Shaping a nanobody against an ArnR1-like protein

The starting design is a 121-residue nanobody (VHH) that rests mainly through CDR2 and CDR3 on helices and loops of its target, an ArnR1-like winged helix-turn-helix domain-containing protein from the TACK group.

Target: MMEEQLKVLKAMSEITSRVDMNTFAHKVGIDTSQTLQCMQELVSSGFIKKVGGGYAITKKGQIILKAIKPLQKENEFHFYTGLGKPTGFSAESLKDFYEIVKRVAPESLDFHLYRGDFENWSIAVLKDATIAKEIASLKVECIKGEELRQRILKAIATRYGF

Starting binder: DVQLVESGGGLVQPGGSLRLSCAASGFTISDYSMGWFRQAPGKEREFIGTIYLVGGNTWYAVSEKGRFTISRDNSKNTLYLQMNSLRPEDTAVYYCARLPPNSFIDYGAYWGQGTLVTVSS

Every structure and binding outcome here comes from prediction, not measurement. Numbering is sequential along each chain and follows no antibody scheme.

In CDR2, Y52 hydrogen-bonds to target D117 and the R115 backbone, L53 and V54 cover target E119, I123 and A124, and W59 lies against target L83 and R115. In CDR3, P101 meets target V125, N102 hydrogen-bonds to the target backbone at E74 and E76, F104 leans on target R115, and D106 bonds to target Y80. S33 in CDR1 bonds to target N120, and framework F47 touches target L83. All swaps are in the binder, and each variant is built from the best design so far, called the reference.

Q: Is the nanobody a worse binder after L53→S/P101→Q/N102→H?

A: Yes, it is predicted to bind worse. Polar side chains replace two that cover target I123, A124 and V125, which may weaken hydrophobic packing. The variant has no reliable pose, so its new contacts are unknown.

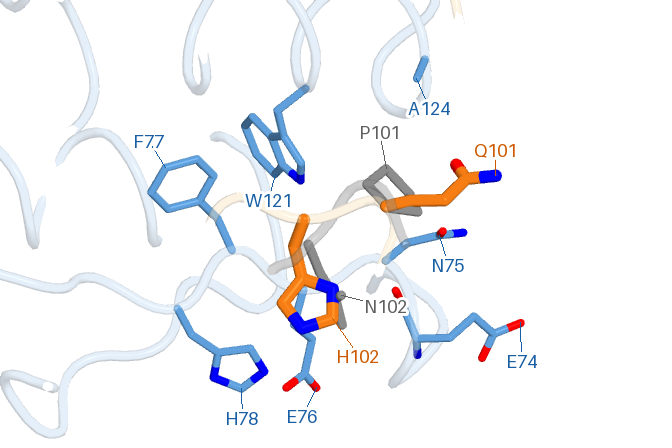
N102→H and P101→Q are shown near target E76, H78 and W121, with old side chains gray, new ones orange and target residues blue. In every panel, a dashed line is a polar contact in that particular model; some don't hold up in repeat predictions, and the text doesn't count them.

Q: Could W59→Y/S103→F cost the binder some grip?

A: Yes, the predicted grip loosens. Tyrosine offers less surface to target L83 and R115, while phenylalanine adds bulk in CDR3 where serine only grazes target H78 and Y80. With the pose uncertain, either could be responsible.

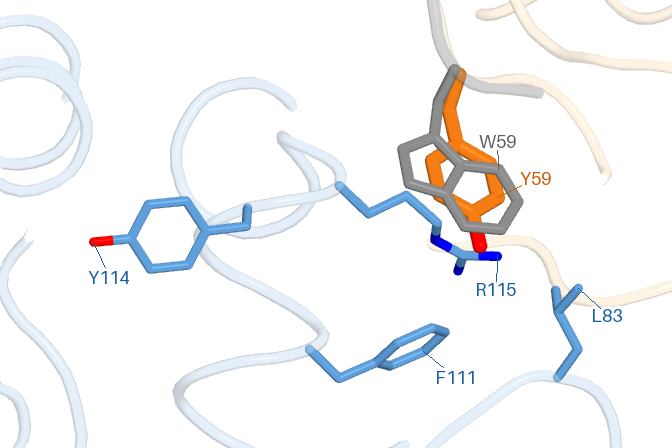
W59→Y is shown with target L83, F111 and R115.

Q: What is the effect of V54→Y/W59→D/N102→R on binding?

A: Strongly negative, by prediction. Aspartate gives up the broad ring of W59, and arginine may fit poorly where N102 meets the target backbone. No dependable pose confirms this.

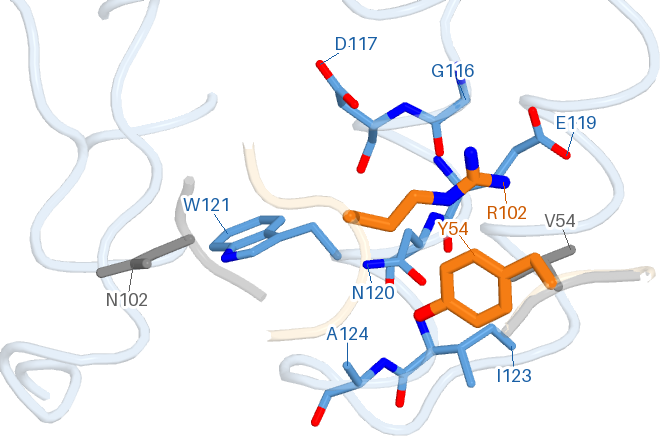
N102→R and V54→Y, laid onto the earlier design's pose, are shown with target D117, N120 and I123.

Q: Should Y52→M/L53→F/D106→P bind worse than the reference?

A: Yes, it is expected to. Methionine lacks the hydroxyl that lets Y52 hydrogen-bond, and proline constrains CDR3 where D106 meets target Y80. Both are possible causes, though the variant cannot be placed reliably.

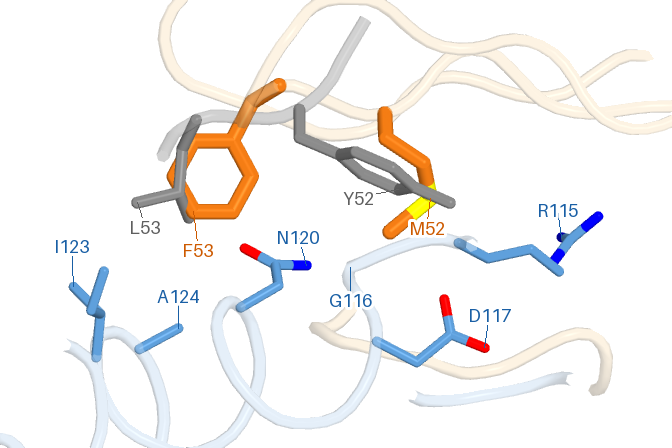
Y52→M and L53→F are shown with target R115, D117 and I123.

Q: What is the net effect of P101→M/S103→Y?

A: A large net loss in predicted binding, with no clear pose. Removing the proline beside target V125 may loosen CDR3, and a ring at binder position 103 may again be too bulky.

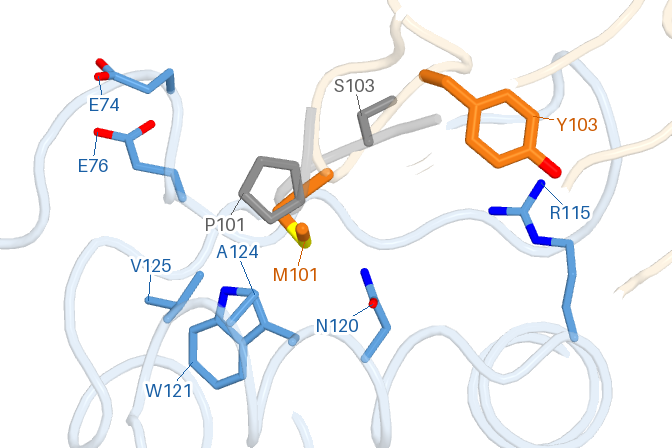
P101→M and S103→Y are shown with target R115, W121 and V125.

Q: How would you summarise the consequence of V54→P/I105→D?

A: Reduced binding in the model, and an uncertain pose. V54 touches target E119 and I123, whereas I105 in CDR3 has no lasting partner. Proline distorting CDR2 therefore seems the likelier cause, although neither swap is tested alone.

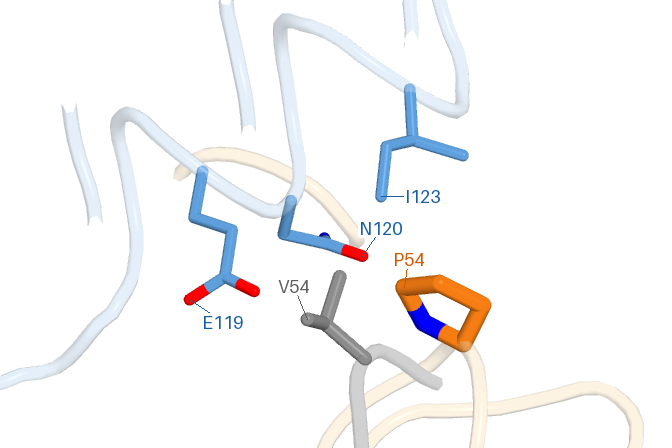
V54→P is shown with target E119, N120 and I123.

Q: Does N102→D make a worse binder?

A: No, it is predicted to bind better and becomes the reference. Position 102 trades its bonds to the target E74 and E76 backbone for one to the H78 backbone, and settles against target F77. Aspartate is similar in size to asparagine and may suit a backbone NH better. Binder F104 also gains target F111 and H112, and binder V54 gains target N120.

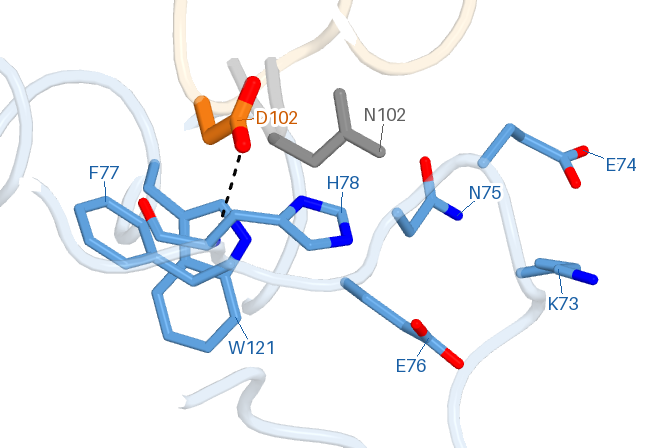
N102→D is shown with target E74, E76, F77 and H78.

Q: Could S33→R/F104→P loosen the binder's hold?

A: Yes, the predicted hold weakens greatly, and no trustworthy pose remains. Arginine may be too long where S33 bonds to target N120. Proline probably cannot span target Y80, F111, H112 and R115 as F104 does.

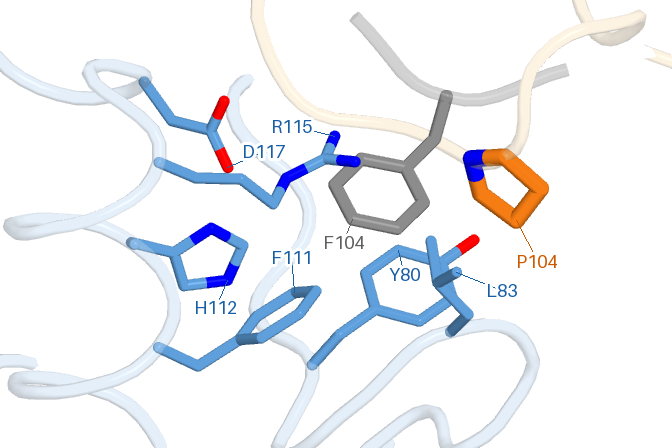
F104→P is shown with target Y80, F111, H112 and R115.

Q: In brief, what is the effect of Y52→N/S103→K/F104→L?

A: The computed effect is strongly negative, with the pose unresolved. Asparagine may fall short of the partners of Y52, and leucine reshapes the packing at 104. Lysine brings bulk and positive charge where the S103 backbone now bonds to target R115, itself positive.

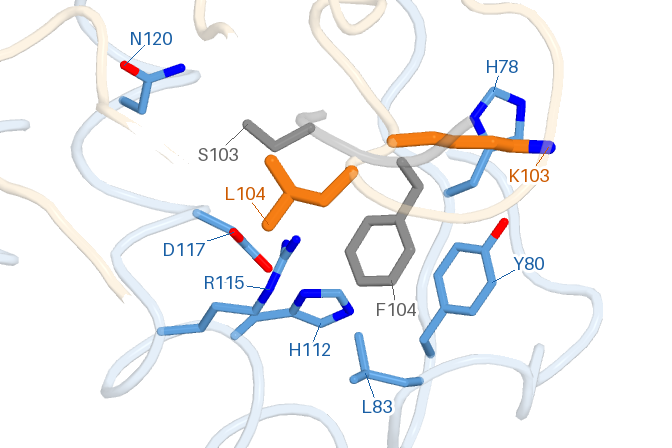
F104→L and S103→K, laid onto the earlier design's pose, are shown with target Y80, H112 and R115.

Q: Would W59→Y/S103→Y bind worse than the reference?

A: Yes, far worse by prediction. A smaller ring over target L83 and R115 again comes with a large one at binder position 103. Lost packing and crowding are both plausible, but no firm pose distinguishes them.

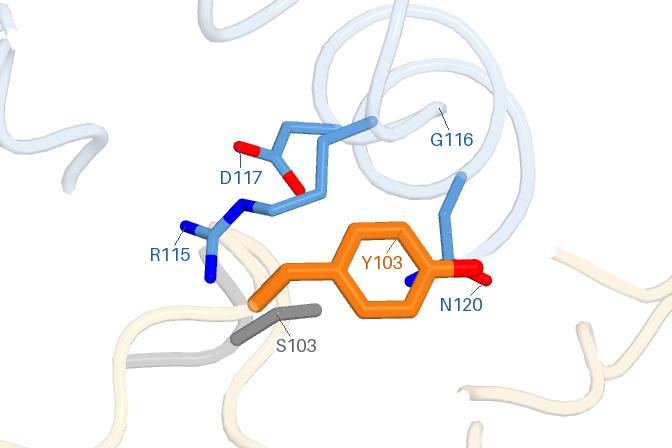
S103→Y is shown with target R115, D117 and N120.

Q: What net change comes from D102→L/D106→R/Y107→F?

A: A large predicted loss, without a dependable pose. The leucine side chain cannot hydrogen-bond to the target H78 backbone as D102 does, which may matter. The other swaps alter residues that touch target Y80 and H78, so they could contribute.

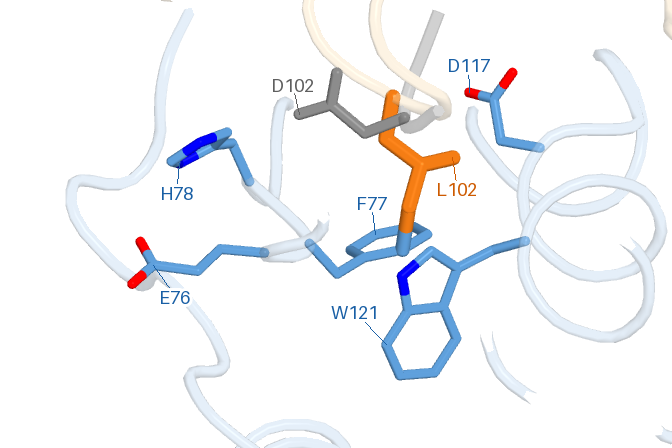
D102→L is shown with target E76, F77 and H78.

Q: In summary, what does D102→N/S103→G/F104→P do to binding?

A: Predicted binding is reduced. N102 bonds to the target backbone at E76 instead of H78, G103 loses the bond to target R115, and P104 keeps only target Y80 and F111. Binder L53 and V54 also let go of target N120 and E119 respectively, suggesting that the disturbance spreads beyond CDR3.

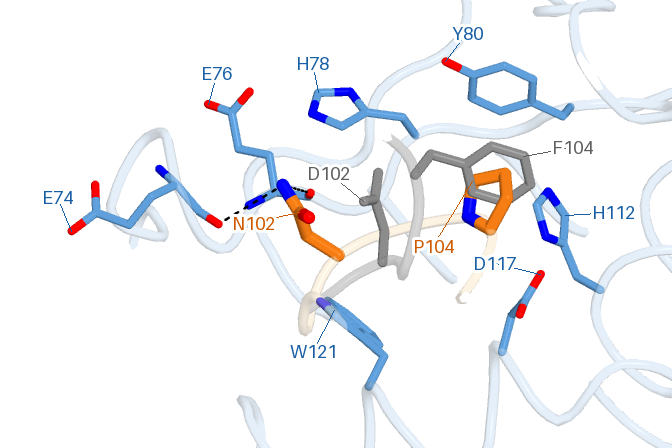
D102→N and F104→P are shown with target E76, H78 and Y80.

Q: Is the binder worse after S33→T/I105→D/D106→H?

A: No, it is predicted to bind better, and all three swaps enter the reference. T33 retains a hydroxyl and the bond to target N120, while D105, like isoleucine, has no steady partner. H106 gives up the bond to target Y80 and lies against target H78, perhaps a favorable pairing of rings. Binder T50 gains a hydrogen bond to target R115, and binder Y107 shifts from target H78 to K73. No single swap can take the credit.

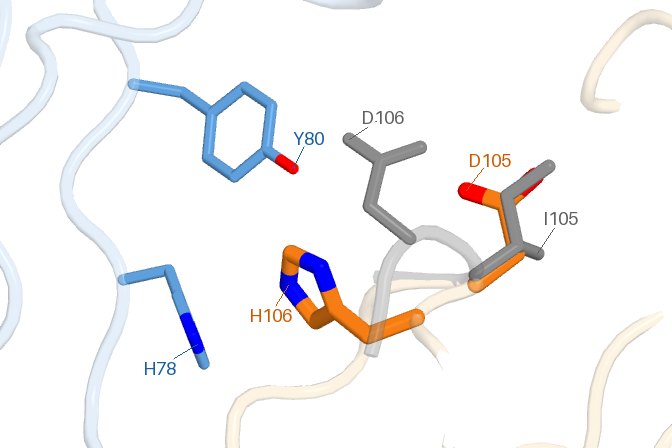
D106→H and I105→D are shown with target H78 and Y80.

Q: Could S103→G/F104→M cost some grip?

A: No, the modelled grip tightens, and this becomes the reference. G103 keeps the backbone bond to target R115. M104 loses touch with that arginine but still covers target Y80, F111 and H112. Binder Y107 regains target H78 and hydrogen-bonds to it, while binder L53 leaves target I123. Glycine's freedom and methionine's flexible chain may together let the loop settle among the target's rings.

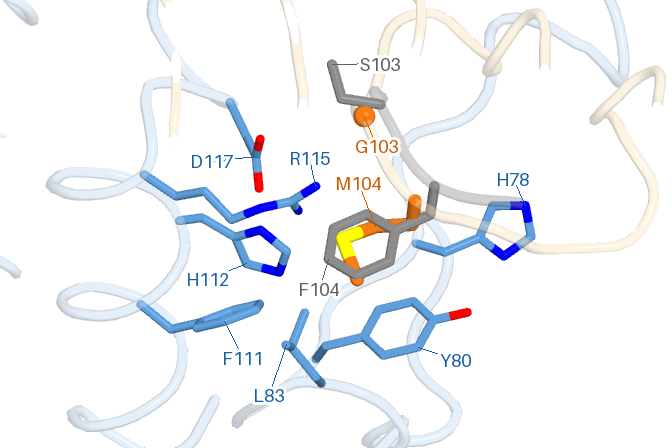
F104→M and S103→G are shown with target Y80, F111, H112 and R115.

Q: What is the effect of D102→N/M104→L/H106→D?

A: Strongly negative, as computed. N102 keeps the contacts of D102 and adds target D117 and R115, so its contacts do not explain the drop. L104 exchanges target H112 for R115, and D106 has no stable partner. Binder Y107 gains target Y80 but loses target K73 and its bond to H78. A weaker hold around target H78 may contribute.

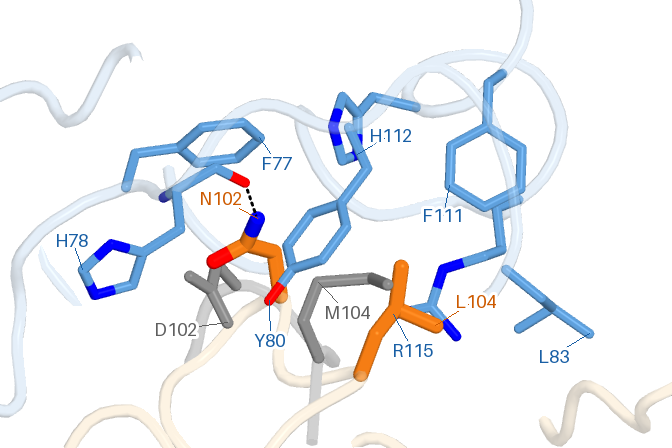
D102→N and M104→L are shown with target F77, H78, F111 and R115.

Q: Should V54→I/W59→M/D102→K bind worse than the reference?

A: Yes, it is expected to bind far worse, and its pose is uncertain. Lysine reverses the charge beside the target H78 backbone, methionine removes the ring over target L83 and R115, and isoleucine adds bulk by target N120 and I123. Their effects cannot be separated.

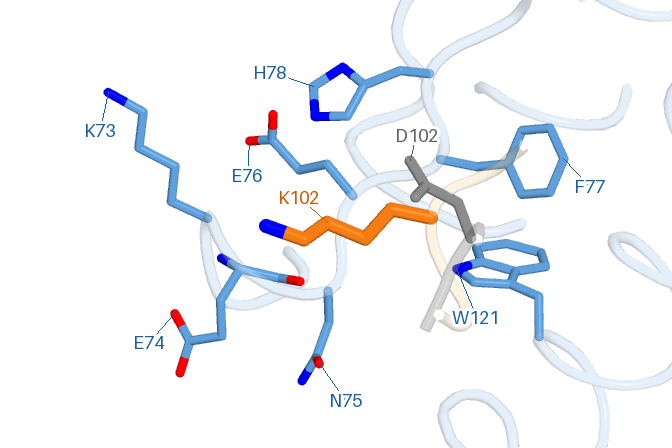
D102→K is shown with target E76, F77 and H78.

The best design carries S33→T/N102→D/S103→G/F104→M/I105→D/D106→H. It has a confidently modelled interface and is predicted to bind far better than the start.

Final binder: DVQLVESGGGLVQPGGSLRLSCAASGFTISDYTMGWFRQAPGKEREFIGTIYLVGGNTWYAVSEKGRFTISRDNSKNTLYLQMNSLRPEDTAVYYCARLPPDGMDHYGAYWGQGTLVTVSS

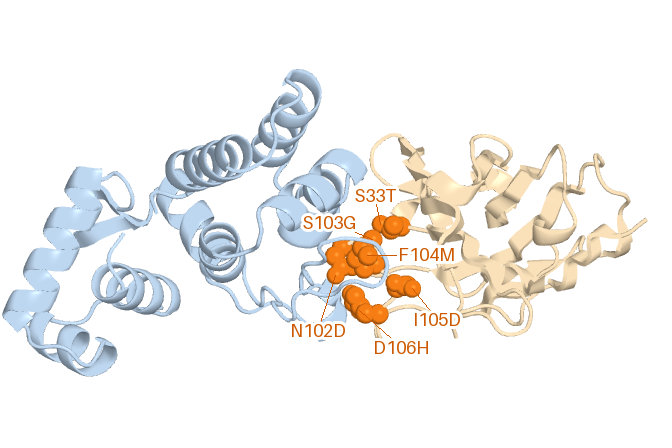
The final complex shows the target in pale blue and the binder in pale orange, with changed side chains as orange spheres.

The predictions favor a CDR3 that fits closely against the target's backbone and rings. Aspartate at binder position 102, beside target F77 and H78, is the only gain shown by a lone swap. In combination, they favor glycine at 103 by target R115, a flexible hydrophobic methionine at 104 among target Y80, F111 and H112, and binder H106 and Y107 against target H78. Binder position 105 makes no steady contact and tolerates aspartate.

Elsewhere, they favor a small hydroxyl side chain at binder position 33 for target N120, the rings of Y52 and W59 around target R115, and nonpolar L53, V54 and P101 along target I123 to V125. It appears best to avoid bulk at binder position 103, positive or hydrophobic residues at 102, smaller residues at 52 or 59, and new prolines in CDR2 or CDR3, although each of these warnings rests on variants with several swaps.